# Shaping a nanobody against the arginine repressor

Our target was a bacterial arginine repressor.

Target sequence: MCFYAHSYIFIQSDRRSSVLRSRRLALLAQLLGEHRYSSQEELVRALARTGAAVTQATLSRDLRSLGVGKRPDASGHPVYELPGPAIESLDRERQMLDLKTFVNEVRVAQNLVVVKTPPGHGSAVARAIDLMDFTGAVGSVAGDDTVLVVTEDLSAARRFRRRLDGIAGSLAGSAK

Starting nanobody, numbered sequentially rather than by an antibody scheme: EVQLVESGGGLVQAGGSLRLSCVASGITLSDNVNAWYRQPPGNERDWVATIFQGRALYADSVKGRFTVSRDNAKNTLYLQMNSLEPEDTATYYCWDADEQIWGQGTLVTVSS

A model of the two together, with the target as the first chain:
């Protein structure tokens, strides 16, 4: 299995660097989940094709941060493998970023919560909402710029909206 | 003027069927979120069903018995109600999420 050594922190703007690193780590995890890679050179090329070019040194630190290690396949060749706990942590980070970034407006009618997003972001927001695992939610449906969440009752809908407001901050200023 | 007008309510015996219609004017229902609610006598409005881009969601109490649909050419939302029970007795309202408006309702009475 994999082990962690230490992660590096940029000295520059910690907020901007933290967002960029978080996006890079999420993309790396996605690549490792979708494809098999046997060398860091393969991973560097894959990240470059997605617009997240990194040095091999940065990749090595990223792999340590995720707990990625090599494990022999059926032929004995080492293949990089992402441990399950790191996948769950990166999913939660992506969930929070998507909710913070793409929830434009929330409309409520009794138990219905209609969440408006920018065009093309409904599915990402719906996935983020599903990962909230909100107890009072009955189900959800995503469209291109809209996510419908059905809650048990008005009280649950109000709690759900309040929780979204707490995550996004900007929802409190623009929700109507 | 923007309106939703429900129709199709009436008296029906338990086990029977009714189909409700909600005709929209002044707005287009197309891919909007639309829903049916019901208000039993002396109670609050309860959610029944929602349609959004051809997908439907239902309250547990009506799942398998009710079907919501939308005919965009007729600008009409429907609720097909089968295996009706006395507990389904209520005034039924349609709702549109974009305009955030309600219809005036249609009464359904289910007798034993």
């Amino acid at each position: 299995m994999c082990f962690y050594a230490h992660s590096y922190i940029f000295i520059q703007s910690d907020r901007r660097s933290s967002v960029l690193r978080s996006r890079r780590l999420a993309l790396l995890a996605q690549l490792l989940g979708e494809h098999r890679y046997s060398s860091q050179e393969e991973l560097v090329r894959a990240l470059a094709r997605t617009g997240a070019a990194v040095t091999q040194a940065t990749l090595s630190r990223d792999l340590r941060s995720l707990g990625v290690g090599k494990r022999p396949d059926a032929s004995g060749h080492p293949v990089y493998e992402l441990p399950g706990p790191a996948i769950e942590s990166l999913d939660r980070e992506r969930q929070m970023l998507d909710l913070k970034t793409f929830v434009n407006e929330v409309r409520v009618a009794q138990n219905l919560v209609v969440v408006k997003t920018p065009p093309g972001h409904g599915s990402a927001v719906a996935r983020a909402i599903d990962l909230m695992d909100f107890t009072g939610a009955v189900g959800s449906v995503a469209g291109d710029d809209t996510v419908l969440v059905v809650t048990e009752d008005l009280s649950a809908a109000r709690r759900f909206r309040r929780r979204l407001d707490g995550i996004a901050g900007s929802l409190a200023g623009s929700a109507k | 003027e923007v309106q939703l007008v429900e129709s199709g309510g009436g008296l029906v015996q338990a086990g029977g069927s009714l189909r409700l219609s909600c005709v929209a004017s002044g707005i287009t229902l197309s891919d909007n979120v639309n829903a049916w609610y019901r208000q039993p006598p002396g109670n609050e409005r309860d959610w029944v069903a929602t349609i959004f881009q051809g997908r439907a969601l239902y309250a547990d109490s009506v799942k398998g018995r009710f079907t919501v649909s939308r005919d965009n050419a007729k600008n009409t939302l429907y609720l097909q109600m089968n295996s009706l029970e006395p507990e389904d007795t209520a005034t039924y309202y349609c709702w549109d999420a974009d305009e955030q408006i309600w219809g005036q309702g249609t009464l359904v009475t289910v007798s034993s």

Every structure and binding effect here was computed, and would take experiments to confirm.

## Round 1: L57F

We began in the binder's CDR2 with L57F, at a leucine that only grazed the target's V141, L148 and V150. What followed was a predicted enhancement of binding, and this became the current lead.

The phenylalanine settled against those same residues, probably because its larger ring reached a hydrophobic patch that leucine had left poorly covered. Elsewhere, the binder's R45, T50 and Q53 gained contacts, while its Y37 lost a hydrogen bond to target N111.

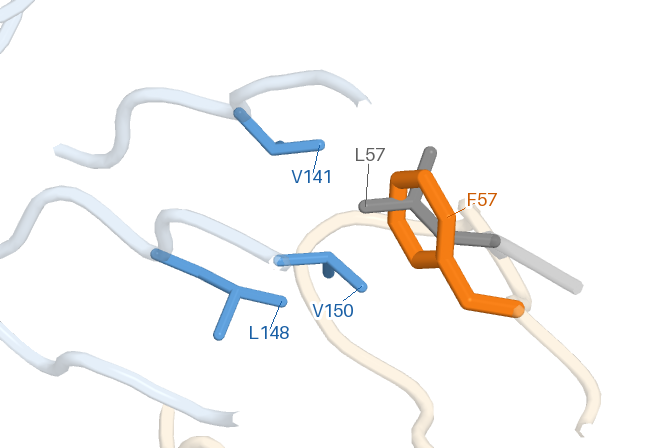
L57F with target V141, L148 and V150, showing the old side chain in gray, the new in orange and target residues in blue. Only one of the repeated predictions is pictured each time, with dashes for its possible hydrogen bonds; the description keeps to bonds found in a majority of the models.

## Round 2: D31N

Next came D31N in CDR1, where the aspartate had no lasting contact with the target. With this substitution, predicted affinity stayed about where it was, and we kept the current lead.

The asparagine found no steady partner either, so the charge here seemed to matter little.

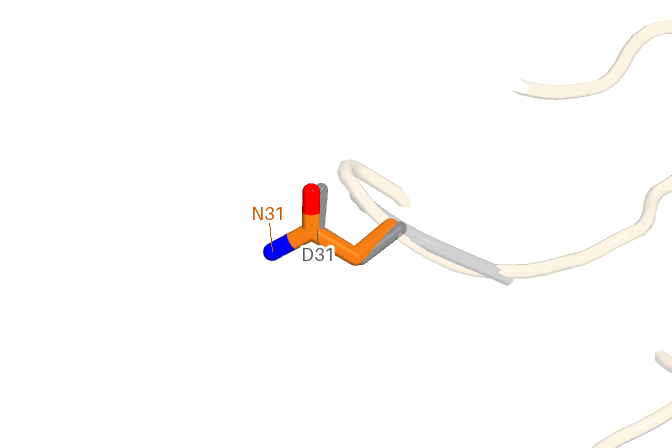
D31N, with no target residue near enough to be drawn.

## Round 3: Q53N

Back in CDR2, Q53 lay against the target's V141 and G143. With Q53N built in, the target was predicted to find the binder an essentially unchanged partner, so glutamine stayed.

The shorter amide formed a hydrogen bond to the backbone of target A142, perhaps an even trade for the packing it gave up.

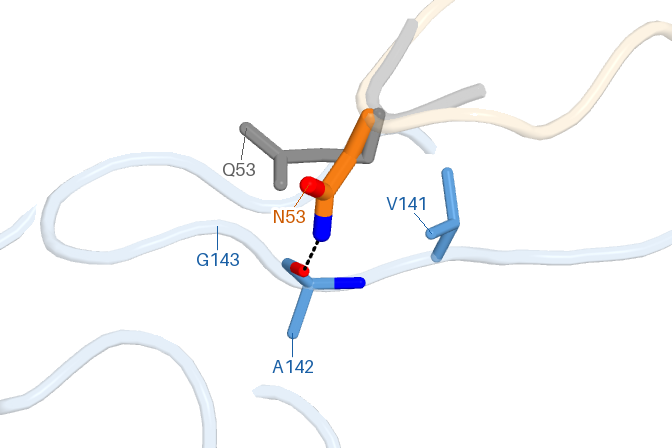
Q53N with target V141, A142 and G143.

## Round 4: Q53F

The same glutamine, beside target V141 and G143, was then changed by Q53F. The computed result was a severe impairment of binding, and the current lead stood.

The complex could not be modelled reliably, leaving no new contacts to inspect. Since either amide was acceptable, I suspect a rigid, nonpolar ring fitted poorly so near the target's backbone.

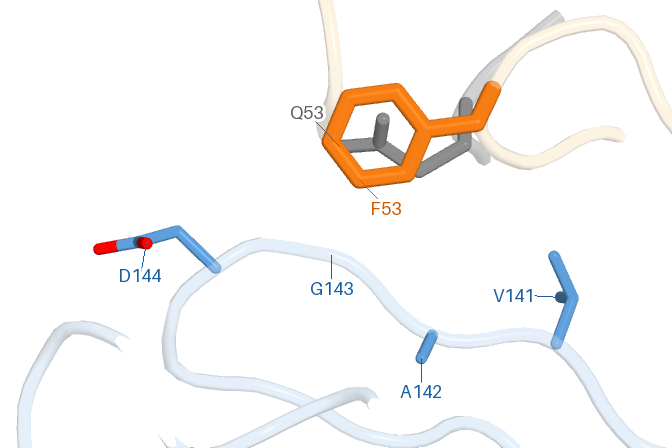
Q53F with target V141, A142, G143 and D144.

## Round 5: Q100F

Over in CDR3, Q100 rested against the target's R107. With Q100F, predicted affinity fell sharply, and we set the variant aside.

No dependable binding arrangement emerged. Aromatic rings can pair well with arginine, so the old contact alone didn't explain the drop, though this loop may have needed a flexible, polar residue.

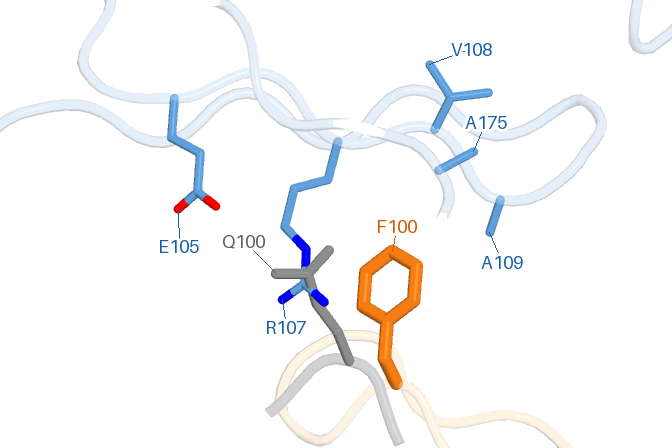
Q100F with target E105, R107, V108, A109 and A175.

## Round 6: F57Y

Now recall the binder's F57, covering target V141, L148 and V150. Once F57Y added a hydroxyl, the target was expected to find the binder a far looser partner. We kept phenylalanine.

The variant's placement was uncertain. One plausible reading is that the hydroxyl crowded the hydrophobic patch, or had to shed water without finding a hydrogen bond in return.

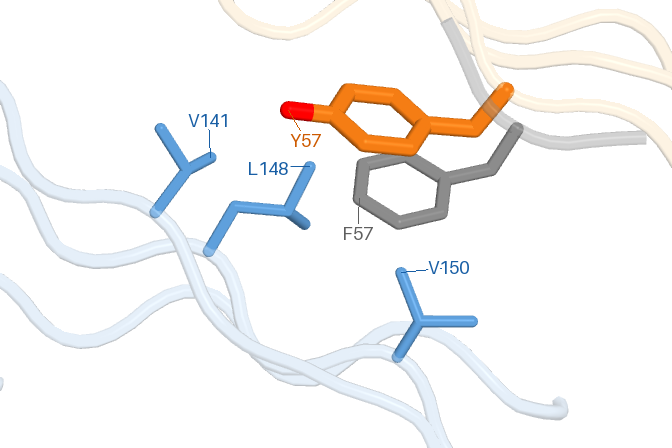
F57Y with target V141, L148 and V150.

## Round 7: F52L

F52L changed another CDR2 ring, one that contacted the target's V141, G143, T146 and L148. What followed was a large predicted loss of binding, so the current lead remained.

There was no trustworthy structure to examine. Leucine is hydrophobic too, which suggested that the broad, flat shape of the ring mattered.

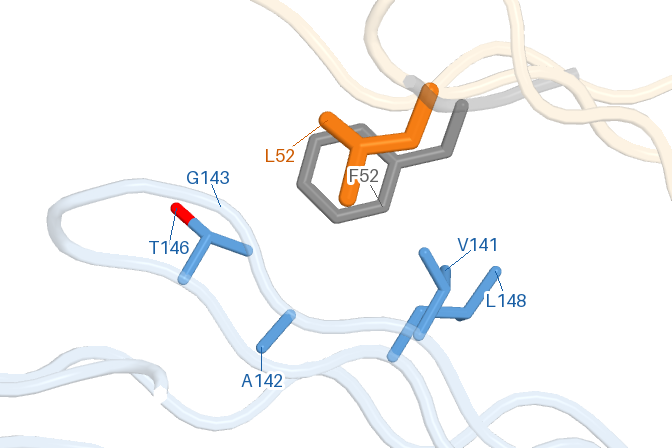
F52L with target V141, A142, G143, T146 and L148.

## Round 8: F57P

We returned to the binder's F57 and its hold on target V141, L148 and V150. With F57P, modelled affinity fell, and the substitution was dropped.

Proline merely brushed target L148. The binder's Q53 and R55 made new hydrogen bonds, but its V33, R45 and W47 lost contacts. Those bonds apparently couldn't repay the lost hydrophobic cover, and proline may also have strained the backbone.

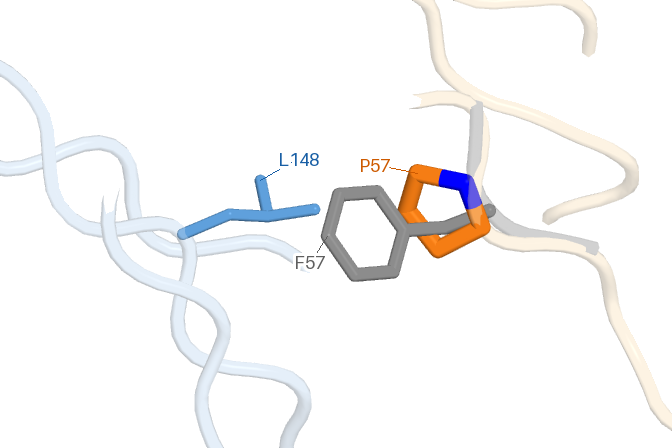
F57P with target L148, the old binder superimposed on the new pose.

## Round 9: V33I

In CDR1, V33 sat against the target's V114 and L148. With V33I engineered in, the target was predicted to find the binder a tighter partner, and V33I/L57F became the current lead.

Isoleucine kept the same neighbours, and its extra carbon may have filled the space better. But the wider interface shifted too. The binder's W47 traded target L112 for V138, and its F57 reached target S140. Binder Y37 moved its hydrogen bond from the target's A109 backbone to N111, while binder R45 lost its backbone bond to target Q110.

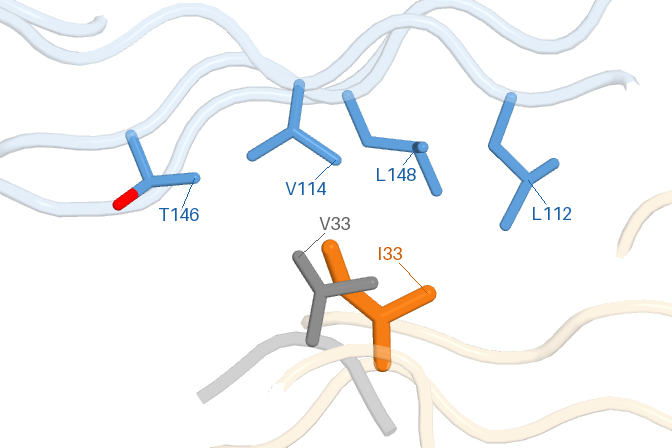
V33I with target L112, V114, T146 and L148.

## Round 10: F52W

The binder was next changed by F52W, enlarging a ring that now touched target V141, T146 and L148. The prediction was little net effect on binding, so phenylalanine stayed.

Tryptophan held those contacts and added target A142, while binder I33 lost target V114 and binder Q53 lost target G143. A bigger aromatic seemed to fit, with gains and losses roughly cancelling.

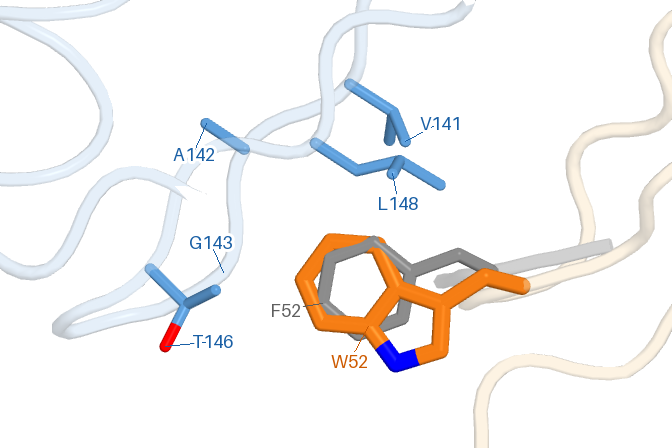
F52W with target V141, A142, G143, T146 and L148.

## Round 11: F52L

F52L came up again, now alongside the binder's I33, removing the ring from target V141, T146 and L148. With it, computed affinity dropped far below that of the current lead, which we kept.

Once more the complex was too uncertain to interpret. Taken with the tryptophan result, this pointed to a need for an aromatic face at this position.

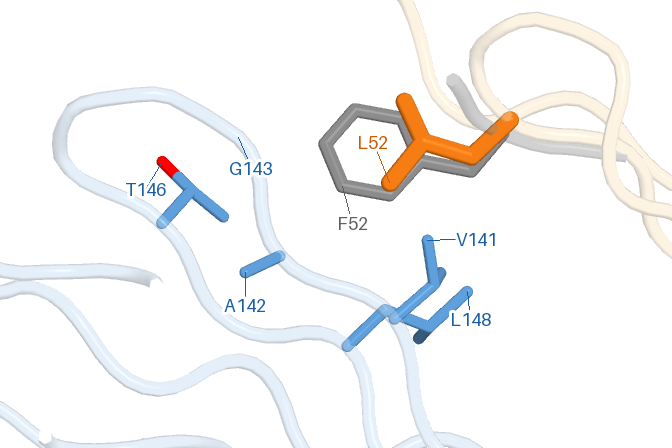
F52L with target V141, A142, G143, T146 and L148, the variant overlaid on the earlier design's pose.

## Round 12: I33F

The binder's I33 was tucked against target V114 and L148. Given I33F, the target was expected to find the binder a much looser partner, and isoleucine stayed.

No convincing bound structure appeared. Valine and isoleucine had both fitted, so the ring was probably too large or the wrong shape for the space.

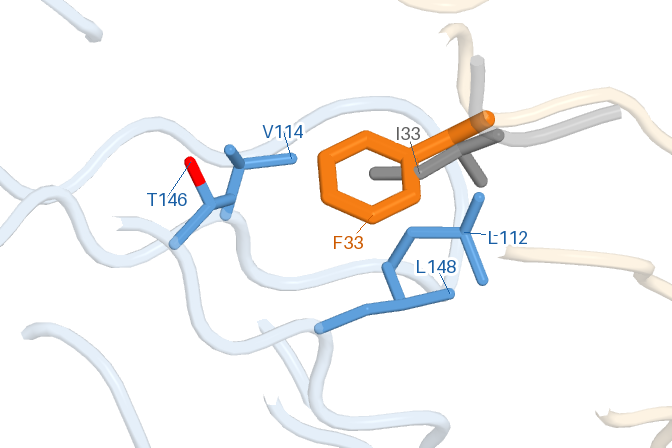
I33F with target L112, V114, T146 and L148.

## Round 13: I33E

I33E then changed that same isoleucine beside target V114 and L148. A major impairment of predicted binding followed, leaving the current lead in place.

This variant couldn't be placed with confidence either. The likely cost was pushing a charged carboxylate against nonpolar side chains, which offer nothing to replace the water it loses.

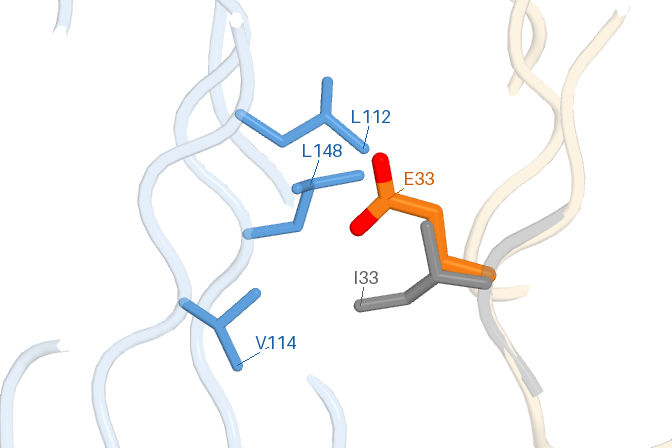
I33E with target L112, V114 and L148, the variant overlaid on the earlier design's pose.

## Round 14: F57W

By now the binder's F57 spanned target V138, G139, S140, V141 and V150. With F57W, predicted affinity fell steeply, and we retained phenylalanine.

Without a reliable complex, I can only infer that the indole was too bulky. Notice that the same exchange had been tolerated at binder position 52, so nearby aromatic sites can make quite different demands.

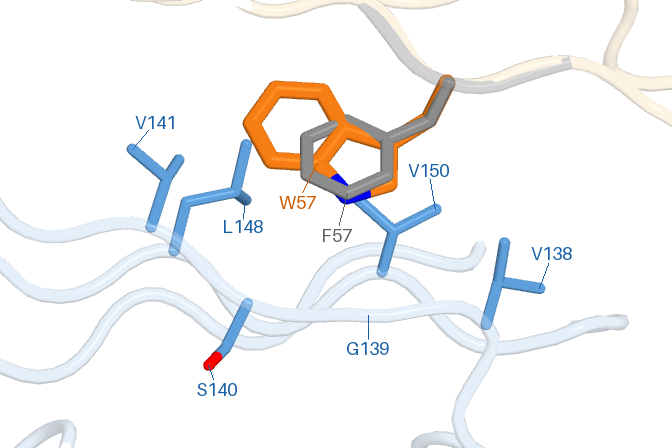
F57W with target V138, G139, S140, V141, L148 and V150, the variant overlaid on the earlier design's pose.

## Round 15: A97N

In CDR3, A97 made only glancing contact with the target's L112. With A97N built in, the target was predicted to find the binder a tighter partner, and the substitution joined the current lead.

Asparagine pressed against target L112, and binder T50 reached target V150. Meanwhile, binder I33 lost target V114, and binder W95 left target A109 and L112. The longer side chain may have helped through its reach, but this mixed exchange didn't fully explain the gain.

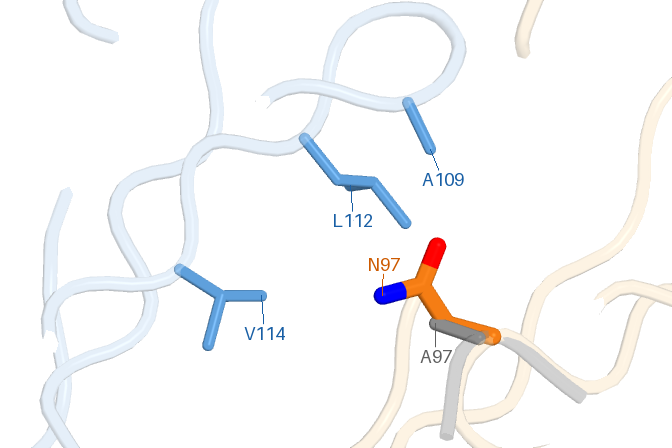
A97N with target A109, L112 and V114.

## What the predictions favored

The best design overall was V33I/L57F/A97N, with a confidently modelled interface and far better predicted binding than the starting nanobody.

Final sequence: EVQLVESGGGLVQAGGSLRLSCVASGITLSDNINAWYRQPPGNERDWVATIFQGRAFYADSVKGRFTVSRDNAKNTLYLQMNSLEPEDTATYYCWDNDEQIWGQGTLVTVSS

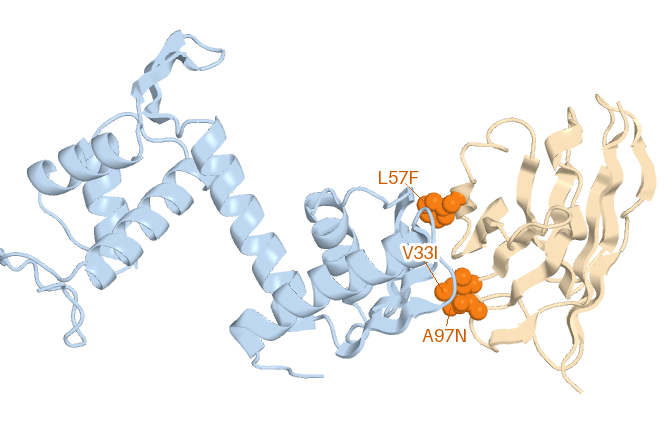
The whole final complex, with the target pale blue, the binder pale orange and the side chains of V33I/L57F/A97N as orange spheres.

So what did this target want? The predictions favored closely fitted cover over its hydrophobic strands. The binder's F57 lay across target V138 through V141 and V150, and phenylalanine was the best residue tried there. Binder position 52 needed an aromatic ring, phenylalanine or tryptophan, over target V141, T146 and L148. Binder position 33 preferred a branched aliphatic residue, ideally isoleucine, against target L148, and position 97 did better with asparagine than alanine beside target L112.

Around these, the binder's Y37, W47, W95 and W102 met the target's Q110–N111 loop, while its T50 and R55 added contacts with the strands, though none of them was varied.

The predictions argued against leucine at binder position 52, phenylalanine or glutamate at 33, and tyrosine, tryptophan or proline at 57. They also favored keeping amides over phenylalanine at binder positions 53 and 100. Added hydrophobic bulk seemed to help only where its shape suited the target.